# Shaping a nanobody against an ASCH domain-containing protein

Our target was an ASCH domain-containing protein, or possibly one domain of it: MKNLQLAVKSEYFDAIKSGEKTEEYRLVNDYWWERLVGRDFDRLIITKGYPKRDDESRRIECKYRGYEIKEITHPHFGSEPVEVFSIKVEL

The binder began as this nanobody: QVQLQESGGGLVQAGSSLRLACAATGSVGRIIRWGWYRQAPGKQRGMVAIIYFDGKRKYADSVKGRFTISRDNAKNTVYLQMNSLKPEDTATYYCHARMLVRRRGRSRTEDYWGQGTQVTVSS

Co-folded model of the target and the binder:
Amino acid sequence: MKNLQLAVKSEYFDAIKSGEKTEEYRLVNDYWWERLVGRDFDRLIITKGYPKRDDESRRIECKYRGYEIKEITHPHFGSEPVEVFSIKVEL
Amino acid sequence: QVQLQESGGGLVQAGSSLRLACAATGSVGRIIRWGWYRQAPGKQRGMVAIIYFDGKRKYADSVKGRFTISRDNAKNTVYLQMNSLKPEDTATYYCHARMLVRRRGRSRTEDYWGQGTQVTVSS
């Protein structure tokens, strides 16, 4: 069983748990390329920060459903879009 | 030190097909996306088709159903199959690639453009 684990901020964790947030973004860079491209996972584990292993209240597990590539614009980068991995976080 | 080389342009009659190719050579990094863009005299360069490394494709409305973008990752090559060509498709076609490349130990996103290839469609 192969797991992908993502740590997120509290507000994003709560939004995922409620079903309000169905995607989690990561920049397309060498780090995430090596972790996501050409790899399969069985489970997706979302954590609220970096909890101890037995803290179930700060963990969500679901099926890993892959990602798609999206473009986002951020004022820091000007008018040019940047690519992100949009990881599906559907429970 | 990446070069993009287009090929396959030419003069054809309306209704004909052409296949453009673009190969990347040199220090080719991880290709985030390929694109084909075109520019007719007096107009701005516009997107024709994009293919992302996960296989997702986008097309301009004016070419949907007639043009198909594809790629061969082993050859670092992108293609544009252009069917049912119209005089309005006449333009210089430019290949584009966005890549992750390493510079001074850091990974950076860089954009590369080919020199362009002319497509002329006569009525």

Let me introduce the site, numbering each chain sequentially rather than by an antibody scheme. The target offered a hydrophobic patch of V28, W33, V37 and I69, alongside acidic residues: D30 and E34 in a helical stretch, and E68, E71 and E83 on strands. All three of the nanobody's binding loops, the CDRs, reached this surface.

Every structure and outcome here came from computation, and none from experiment. A script made each mutant from the best design so far, which I'll call the parent sequence.

## The hydrophobic patch and its rim

We began with F53->L, R98->Y and S107->Y. Binder F53 had rested on target W33, V37, I69 and F85, R98 had formed a salt bridge with target E83, and S107 had hydrogen-bonded to target D30. Predicted affinity fell sharply. No reliable binding pose emerged, so I couldn't assign the loss to any one mutation.

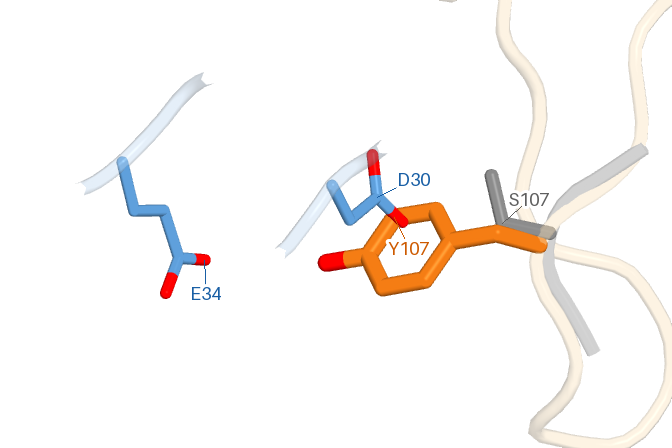
Binder S107->Y is overlaid on the parent's pose, with the old side chain gray, the new one orange, and target D30 and E34 blue. In every panel, a dashed line is a polar contact in that particular model; a bond that most other predictions lack is treated as absent in the text.

Next came F53->Y alone, adding a hydroxyl to the CDR2 ring that lay against target W33, V37, I69 and F85. This was predicted to strengthen binding, and the mutant became the parent sequence. The tyrosine kept only target W33 and V37. Elsewhere, binder D54 reached target E68, and binder R98 gained a salt bridge to target E71 as binder Y52 lost its hydrogen bond there. The benefit may have come from this rearrangement.

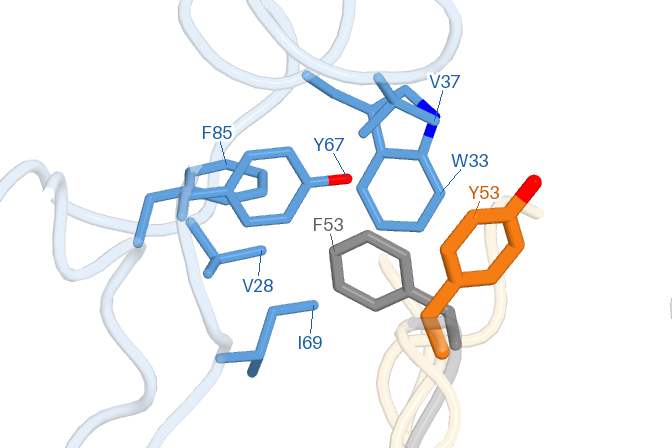
Binder F53->Y is shown among target W33, V37, I69 and F85.

Then we had R30->P, L100->F and R102->N. Binder R30, in CDR1, had paired with target D30 and E34 and leaned on W33. In CDR3, L100 had touched target V28 and N29, and R102 had paired with target D30. Computed binding went down steeply. The complex couldn't be modelled with confidence, plausibly because the acidic helix had lost positive partners.

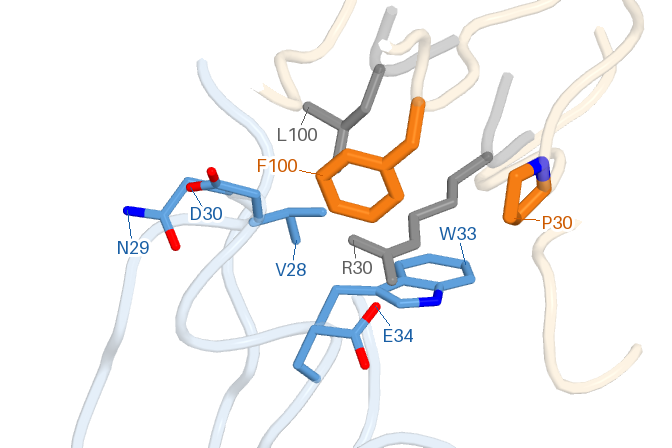
Binder L100->F and R30->P appear with target V28, N29, D30, W33 and E34.

Another mutant combined I32->W, K56->R and R102->K. Binder I32 had sat against target V28 and E83, K56 had engaged target E68 and the I69 backbone, and R102 had bridged to target D30. It was predicted to bind far more weakly, and its placement was uncertain. Since the other swaps preserved charge, tryptophan's bulk was a possible cause, though never isolated.

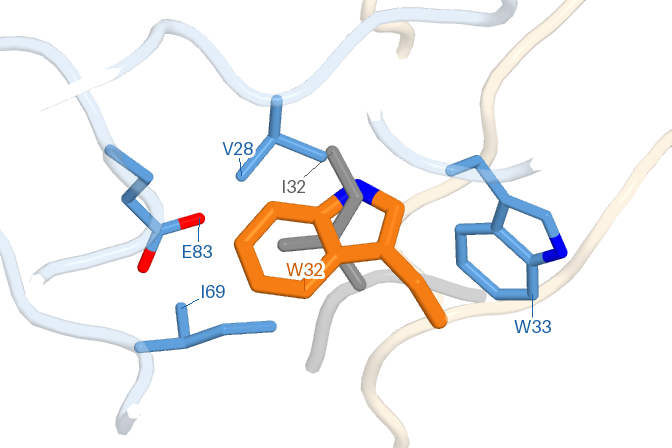
Binder I32->W is drawn beside target V28, W33, I69 and E83.

Y53->V arrived with T109->I. Binder Y53 had covered target W33 and V37, while T109, in CDR3, had no steady partner. Predicted affinity rose, and both mutations entered the parent sequence. V53 touched target W33, V37 and I69, and I109 met target E83, although binder R33 lost its salt bridge to target E71. A compact valine may have fitted better, or the isoleucine may have added useful packing.

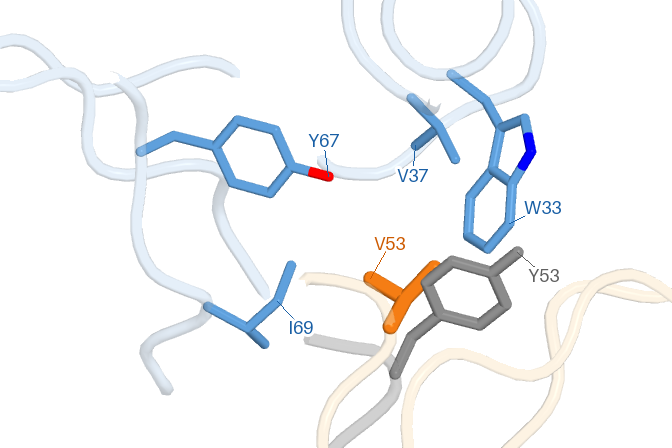
Target W33, V37, Y67 and I69 surround binder Y53->V.

In CDR1, R30->F and I32->L replaced the arginine serving target D30, E34 and W33, and the isoleucine now touching target V28 and I69. The pair was predicted to weaken binding greatly. There was no trustworthy pose to inspect, but phenylalanine could not have supplied arginine's salt bridges.

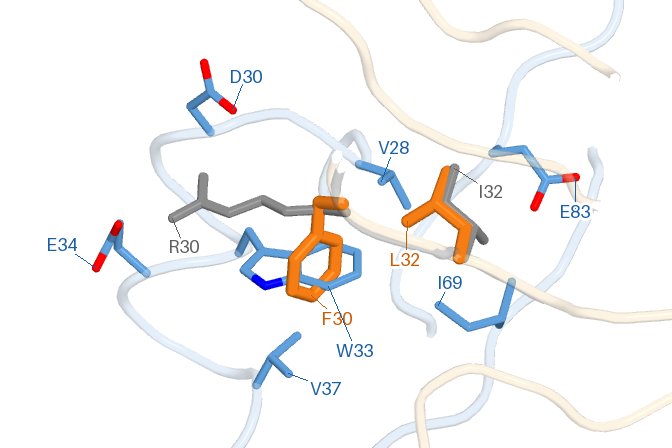
Binder R30->F and I32->L are overlaid on the parent's pose near target V28, D30, W33, E34 and I69.

What about V53->M, K56->H and R98->K? Binder V53 had contacted target W33, V37 and I69, while K56 had paired with target E68, and R98 with target E71 and E83. Computed binding dropped a long way. Methionine kept valine's partners, but H56 and K98 merely touched the target without salt bridges. Losing those charge pairs may have mattered, even though binder R33 regained target E71.

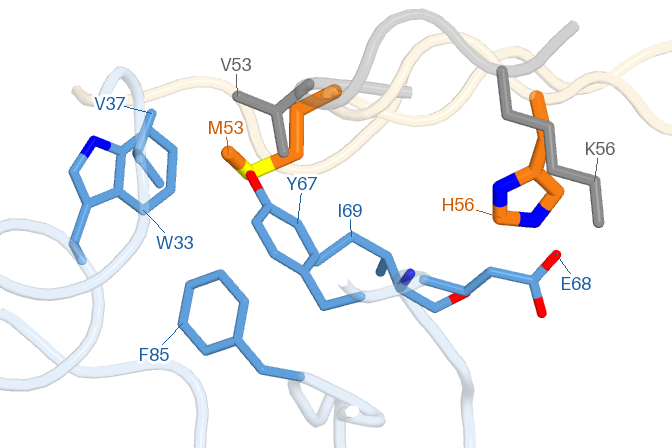
Binder V53->M and K56->H are shown with target W33, V37, E68 and I69.

I31->F and V53->Y changed a CDR1 residue that only grazed target W33, and the valine on the hydrophobic patch. Predicted affinity fell. F31 remained peripheral, while Y53 met target W33, Y67 and I69 and hydrogen-bonded to the I69 backbone, but left V37. Binder Y52 and D54 also lost packing, suggesting that the larger ring disturbed its neighbours.

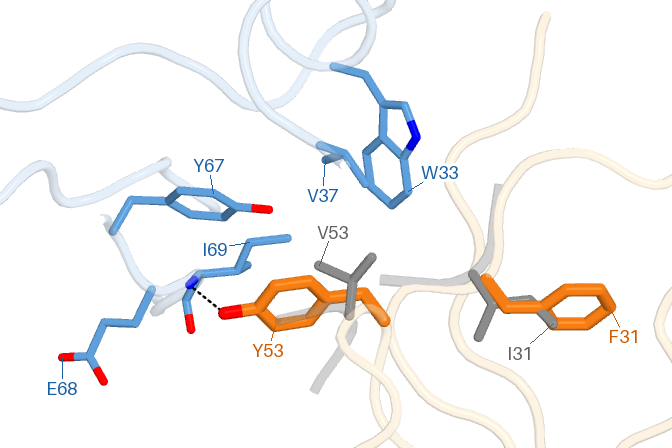
Binder V53->Y and I31->F appear beside target W33, V37, Y67 and I69.

## Around the acidic helix

S107->R changed only the CDR3 serine that hydrogen-bonded to target D30. This mutant was predicted to bind more weakly. Yet the arginine lay against target D30 and formed a salt bridge with it, so the contacts didn't explain the result. Perhaps confining a long, charged side chain cost more than the pairing returned.

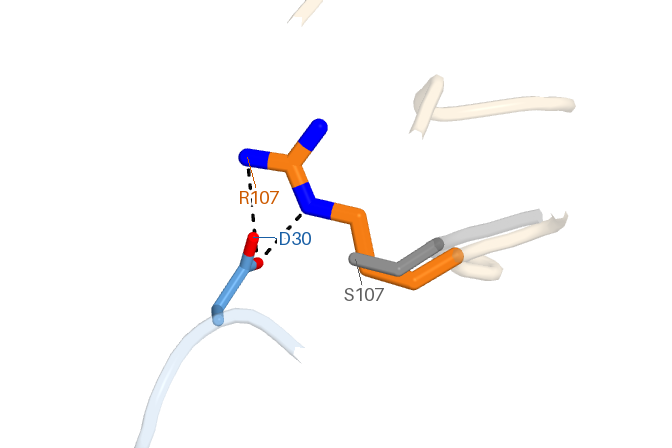
Binder S107->R is drawn with target D30.

We then tried I32->V, V53->I and L100->N. Binder I32 had touched target V28 and I69, V53 had sat on target W33, V37 and I69, and L100 had rested against target N29 and D30. The fall in predicted affinity was large. With no dependable pose, I could only suspect that trimming one hydrophobic side chain, enlarging another and making a third polar spoiled the fit.

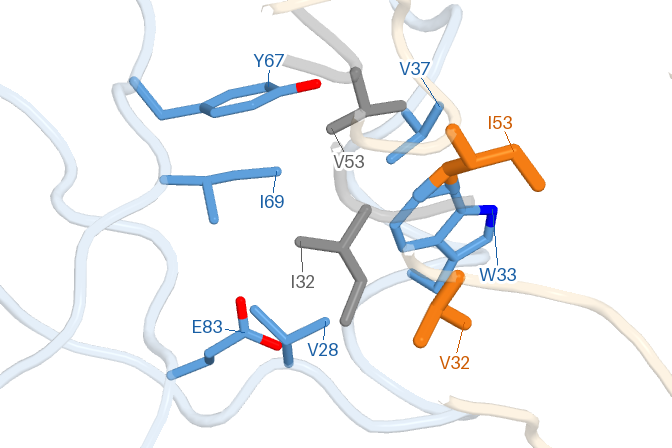
Binder V53->I and I32->V are shown among target V28, W33, V37 and I69.

## The strand edge and the neighbouring helix

K56->R, by itself, exchanged the CDR2 lysine paired with target E68. Computed binding was essentially unchanged, and the parent sequence stayed. Arginine kept the salt bridge, added packing on target E68 and hydrogen-bonded to the target's I69 backbone, as did binder D54. Extra contacts evidently didn't guarantee a gain.

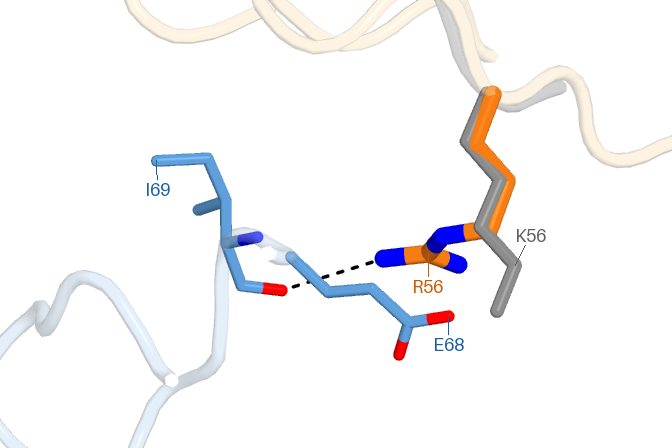
Target E68 and I69 are shown beside binder K56->R.

R30->Y, I31->W and R33->K all fell in CDR1. Binder R30 had engaged target D30, E34 and W33, I31 had brushed target W33, and R33 had paired with target E83. Together they were predicted to weaken binding severely, leaving no convincing pose. Added aromatic bulk and lost charge were both plausible causes.

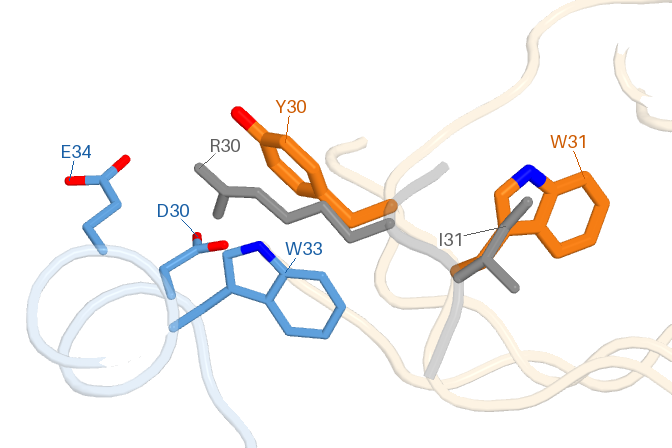
Binder R30->Y and I31->W appear with target D30, W33 and E34.

D54->E, K56->R and K58->E all fell in CDR2. Binder D54 had touched target Y67, K56 had paired with target E68, and K58 had made no lasting contact. Computed binding went up, and this became the parent sequence. E54 reached target Y67 and E68, R56 kept the salt bridge, and both hydrogen-bonded to the target's I69 backbone. Binder I32 gained target W33, while E58 stayed free. Since K56->R alone had been neutral, glutamate's longer reach at 54 may have helped, though the charge reversal at 58 could also have contributed.

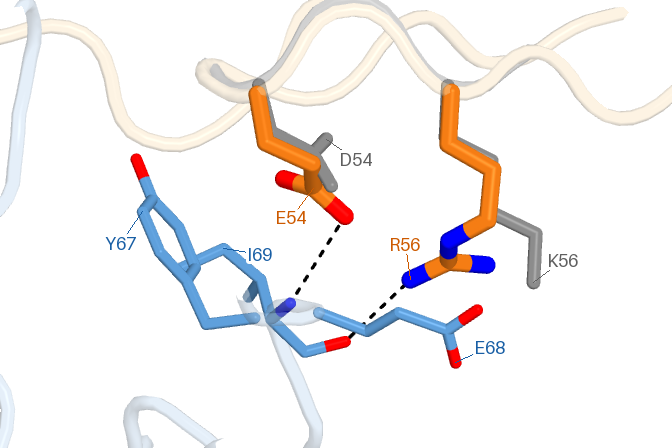
Binder D54->E and K56->R are drawn along target Y67, E68 and I69.

Next were R30->T, V53->N and R56->H. Binder R30 had held the target's acidic helix, V53 its hydrophobic patch, and R56 its E68 and I69. Predicted affinity plunged, and the binder couldn't be placed reliably. Disturbing all these regions at once may have left too little to anchor it.

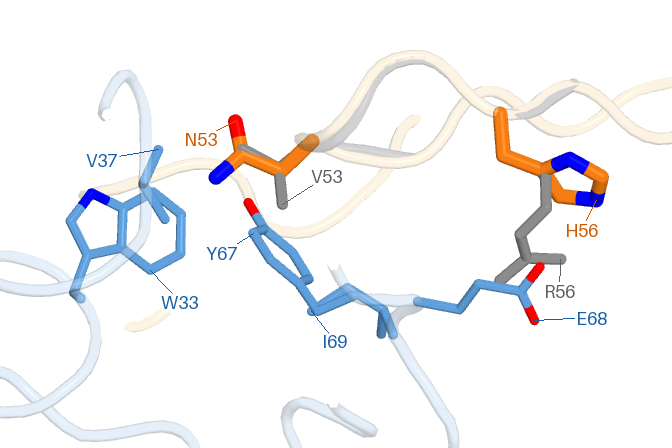
Binder V53->N and R56->H are overlaid on the parent's pose by target W33, V37, E68 and I69.

R56->G and S107->T replaced the arginine on target E68 and I69, and the serine on target D30. The mutant was predicted to bind much more weakly. T107 preserved the hydrogen bond, but G56 had no stable contact, and binder I32 lost target W33 and I69. That made the missing arginine the likelier cause, without proving it.

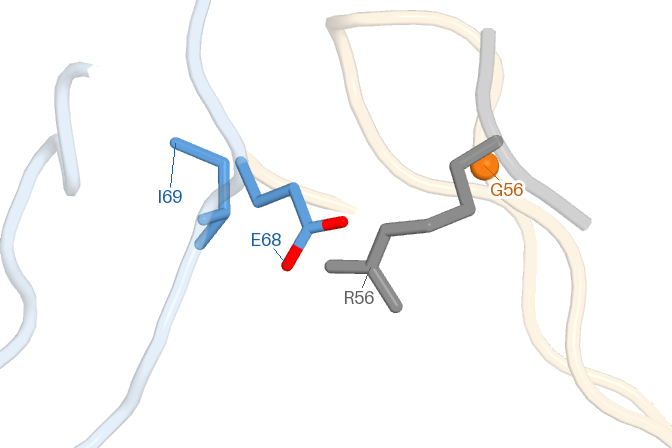
Binder R56->G is shown next to target E68 and I69.

Y52->G removed the CDR2 ring that rested on target I69. Computed binding went down sharply. Glycine made no steady contact, binder E54 lost target E68, and both E54 and R56 lost their hydrogen bonds to the target's I69 backbone. I inferred that tyrosine supported the loop's shape as well as packing, whereas flexible glycine let it loosen.

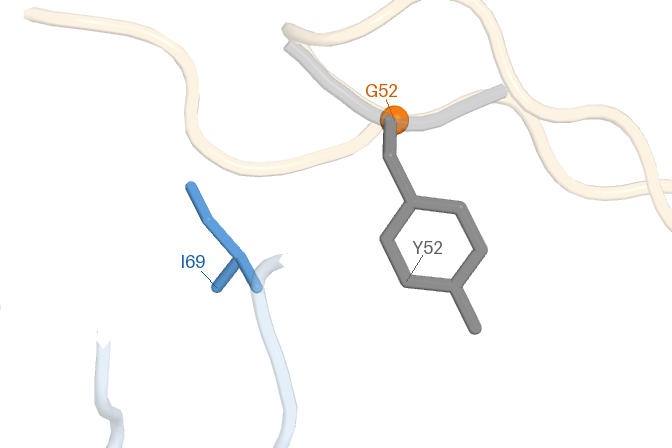
Binder Y52->G is drawn beside target I69.

Then came I32->L, E54->G and R56->K. Binder I32 had touched target V28, W33 and I69, while E54 and R56 had lined the target strand from Y67 to I69. This combination was predicted to weaken binding. L32 traded target I69 for E83, G54 only skimmed target Y67, and K56 kept just the salt bridge to target E68. A looser hold on the strand was a likely contributor.

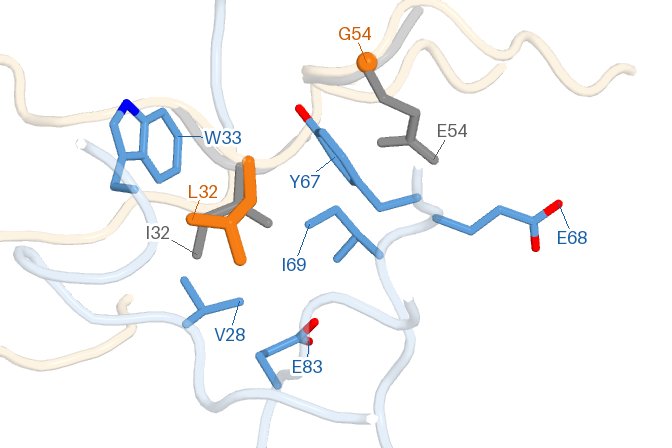
Binder I32->L and E54->G appear among target V28, W33, Y67, I69 and E83.

## Charged residues across the site

R30->K and R98->K exchanged arginines that had paired with target D30 and E34, and with target E71 and E83, respectively. Predicted affinity held about level, and the parent sequence was retained. K30 kept its salt bridges and its contact with target W33, whereas K98 simply lay against target E83. Apparently lysine could serve at 30, and the salt bridges from 98 were dispensable in this setting.

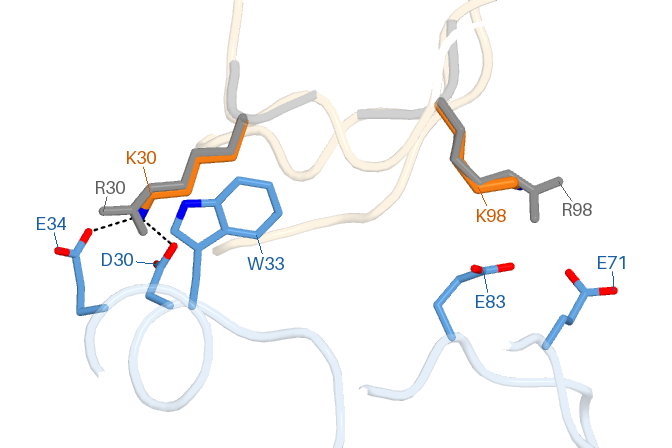
Binder R30->K and R98->K are shown with target D30, W33, E34, E71 and E83.

R30->G, Y52->S and E54->R altered the arginine on the target's acidic helix, the tyrosine on target I69, and the glutamate along target Y67 to I69. Computed binding fell heavily, and no credible pose was found. Shrinking the side chains at 30 and 52 may have removed too much support, but the reversed charge at 54 couldn't be judged separately.

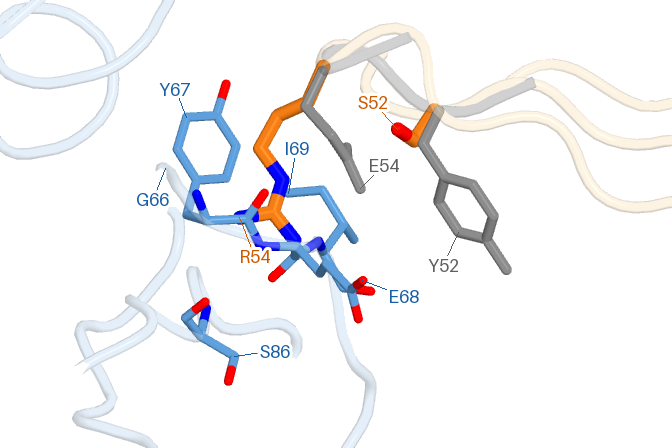
Binder E54->R and Y52->S are overlaid on the parent's pose near target Y67, E68 and I69.

## The whole interface

The best design carried F53->V, D54->E, K56->R, K58->E and T109->I. It had a confidently modelled interface and was predicted to bind far more tightly than the starting nanobody.

Here was its sequence: QVQLQESGGGLVQAGSSLRLACAATGSVGRIIRWGWYRQAPGKQRGMVAIIYVEGRREYADSVKGRFTISRDNAKNTVYLQMNSLKPEDTATYYCHARMLVRRRGRSRIEDYWGQGTQVTVSS

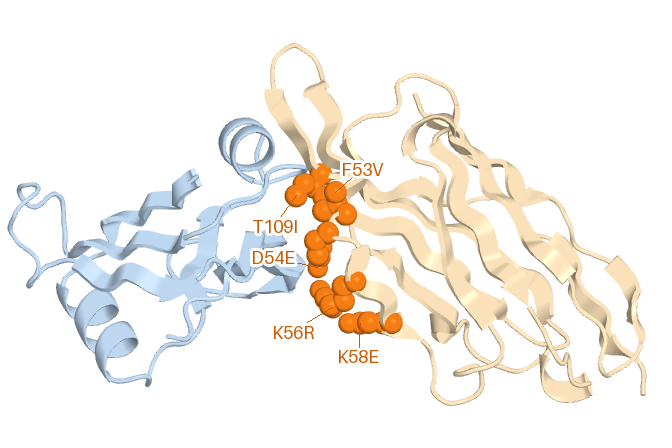
The final complex is shown with the target pale blue, the binder pale orange, and side chains differing from the start as orange spheres.

So what did the predictions favor? On the target's hydrophobic patch, they favored binder I32 and a compact valine at 53. Along target Y67 to I69, they favored binder Y52 for packing, with E54 and R56 reaching the backbone and the positive charge at 56 facing target E68.

At target D30 and E34, arginine or lysine suited binder position 30. Every mutant without that charge fared much worse, although each carried other mutations too. Binder L100, R102 and a small, polar S107 completed that side, while R98 and I109 covered target E83.

The predictions argued against glycine at binder position 52 and arginine at 107. Less directly, they discouraged bulky aromatics in CDR1 and glycine at 54 or 56. Overall, they favored a well-supported CDR2 flanked by positive charges, and an added salt bridge alone was no assurance of tighter predicted binding.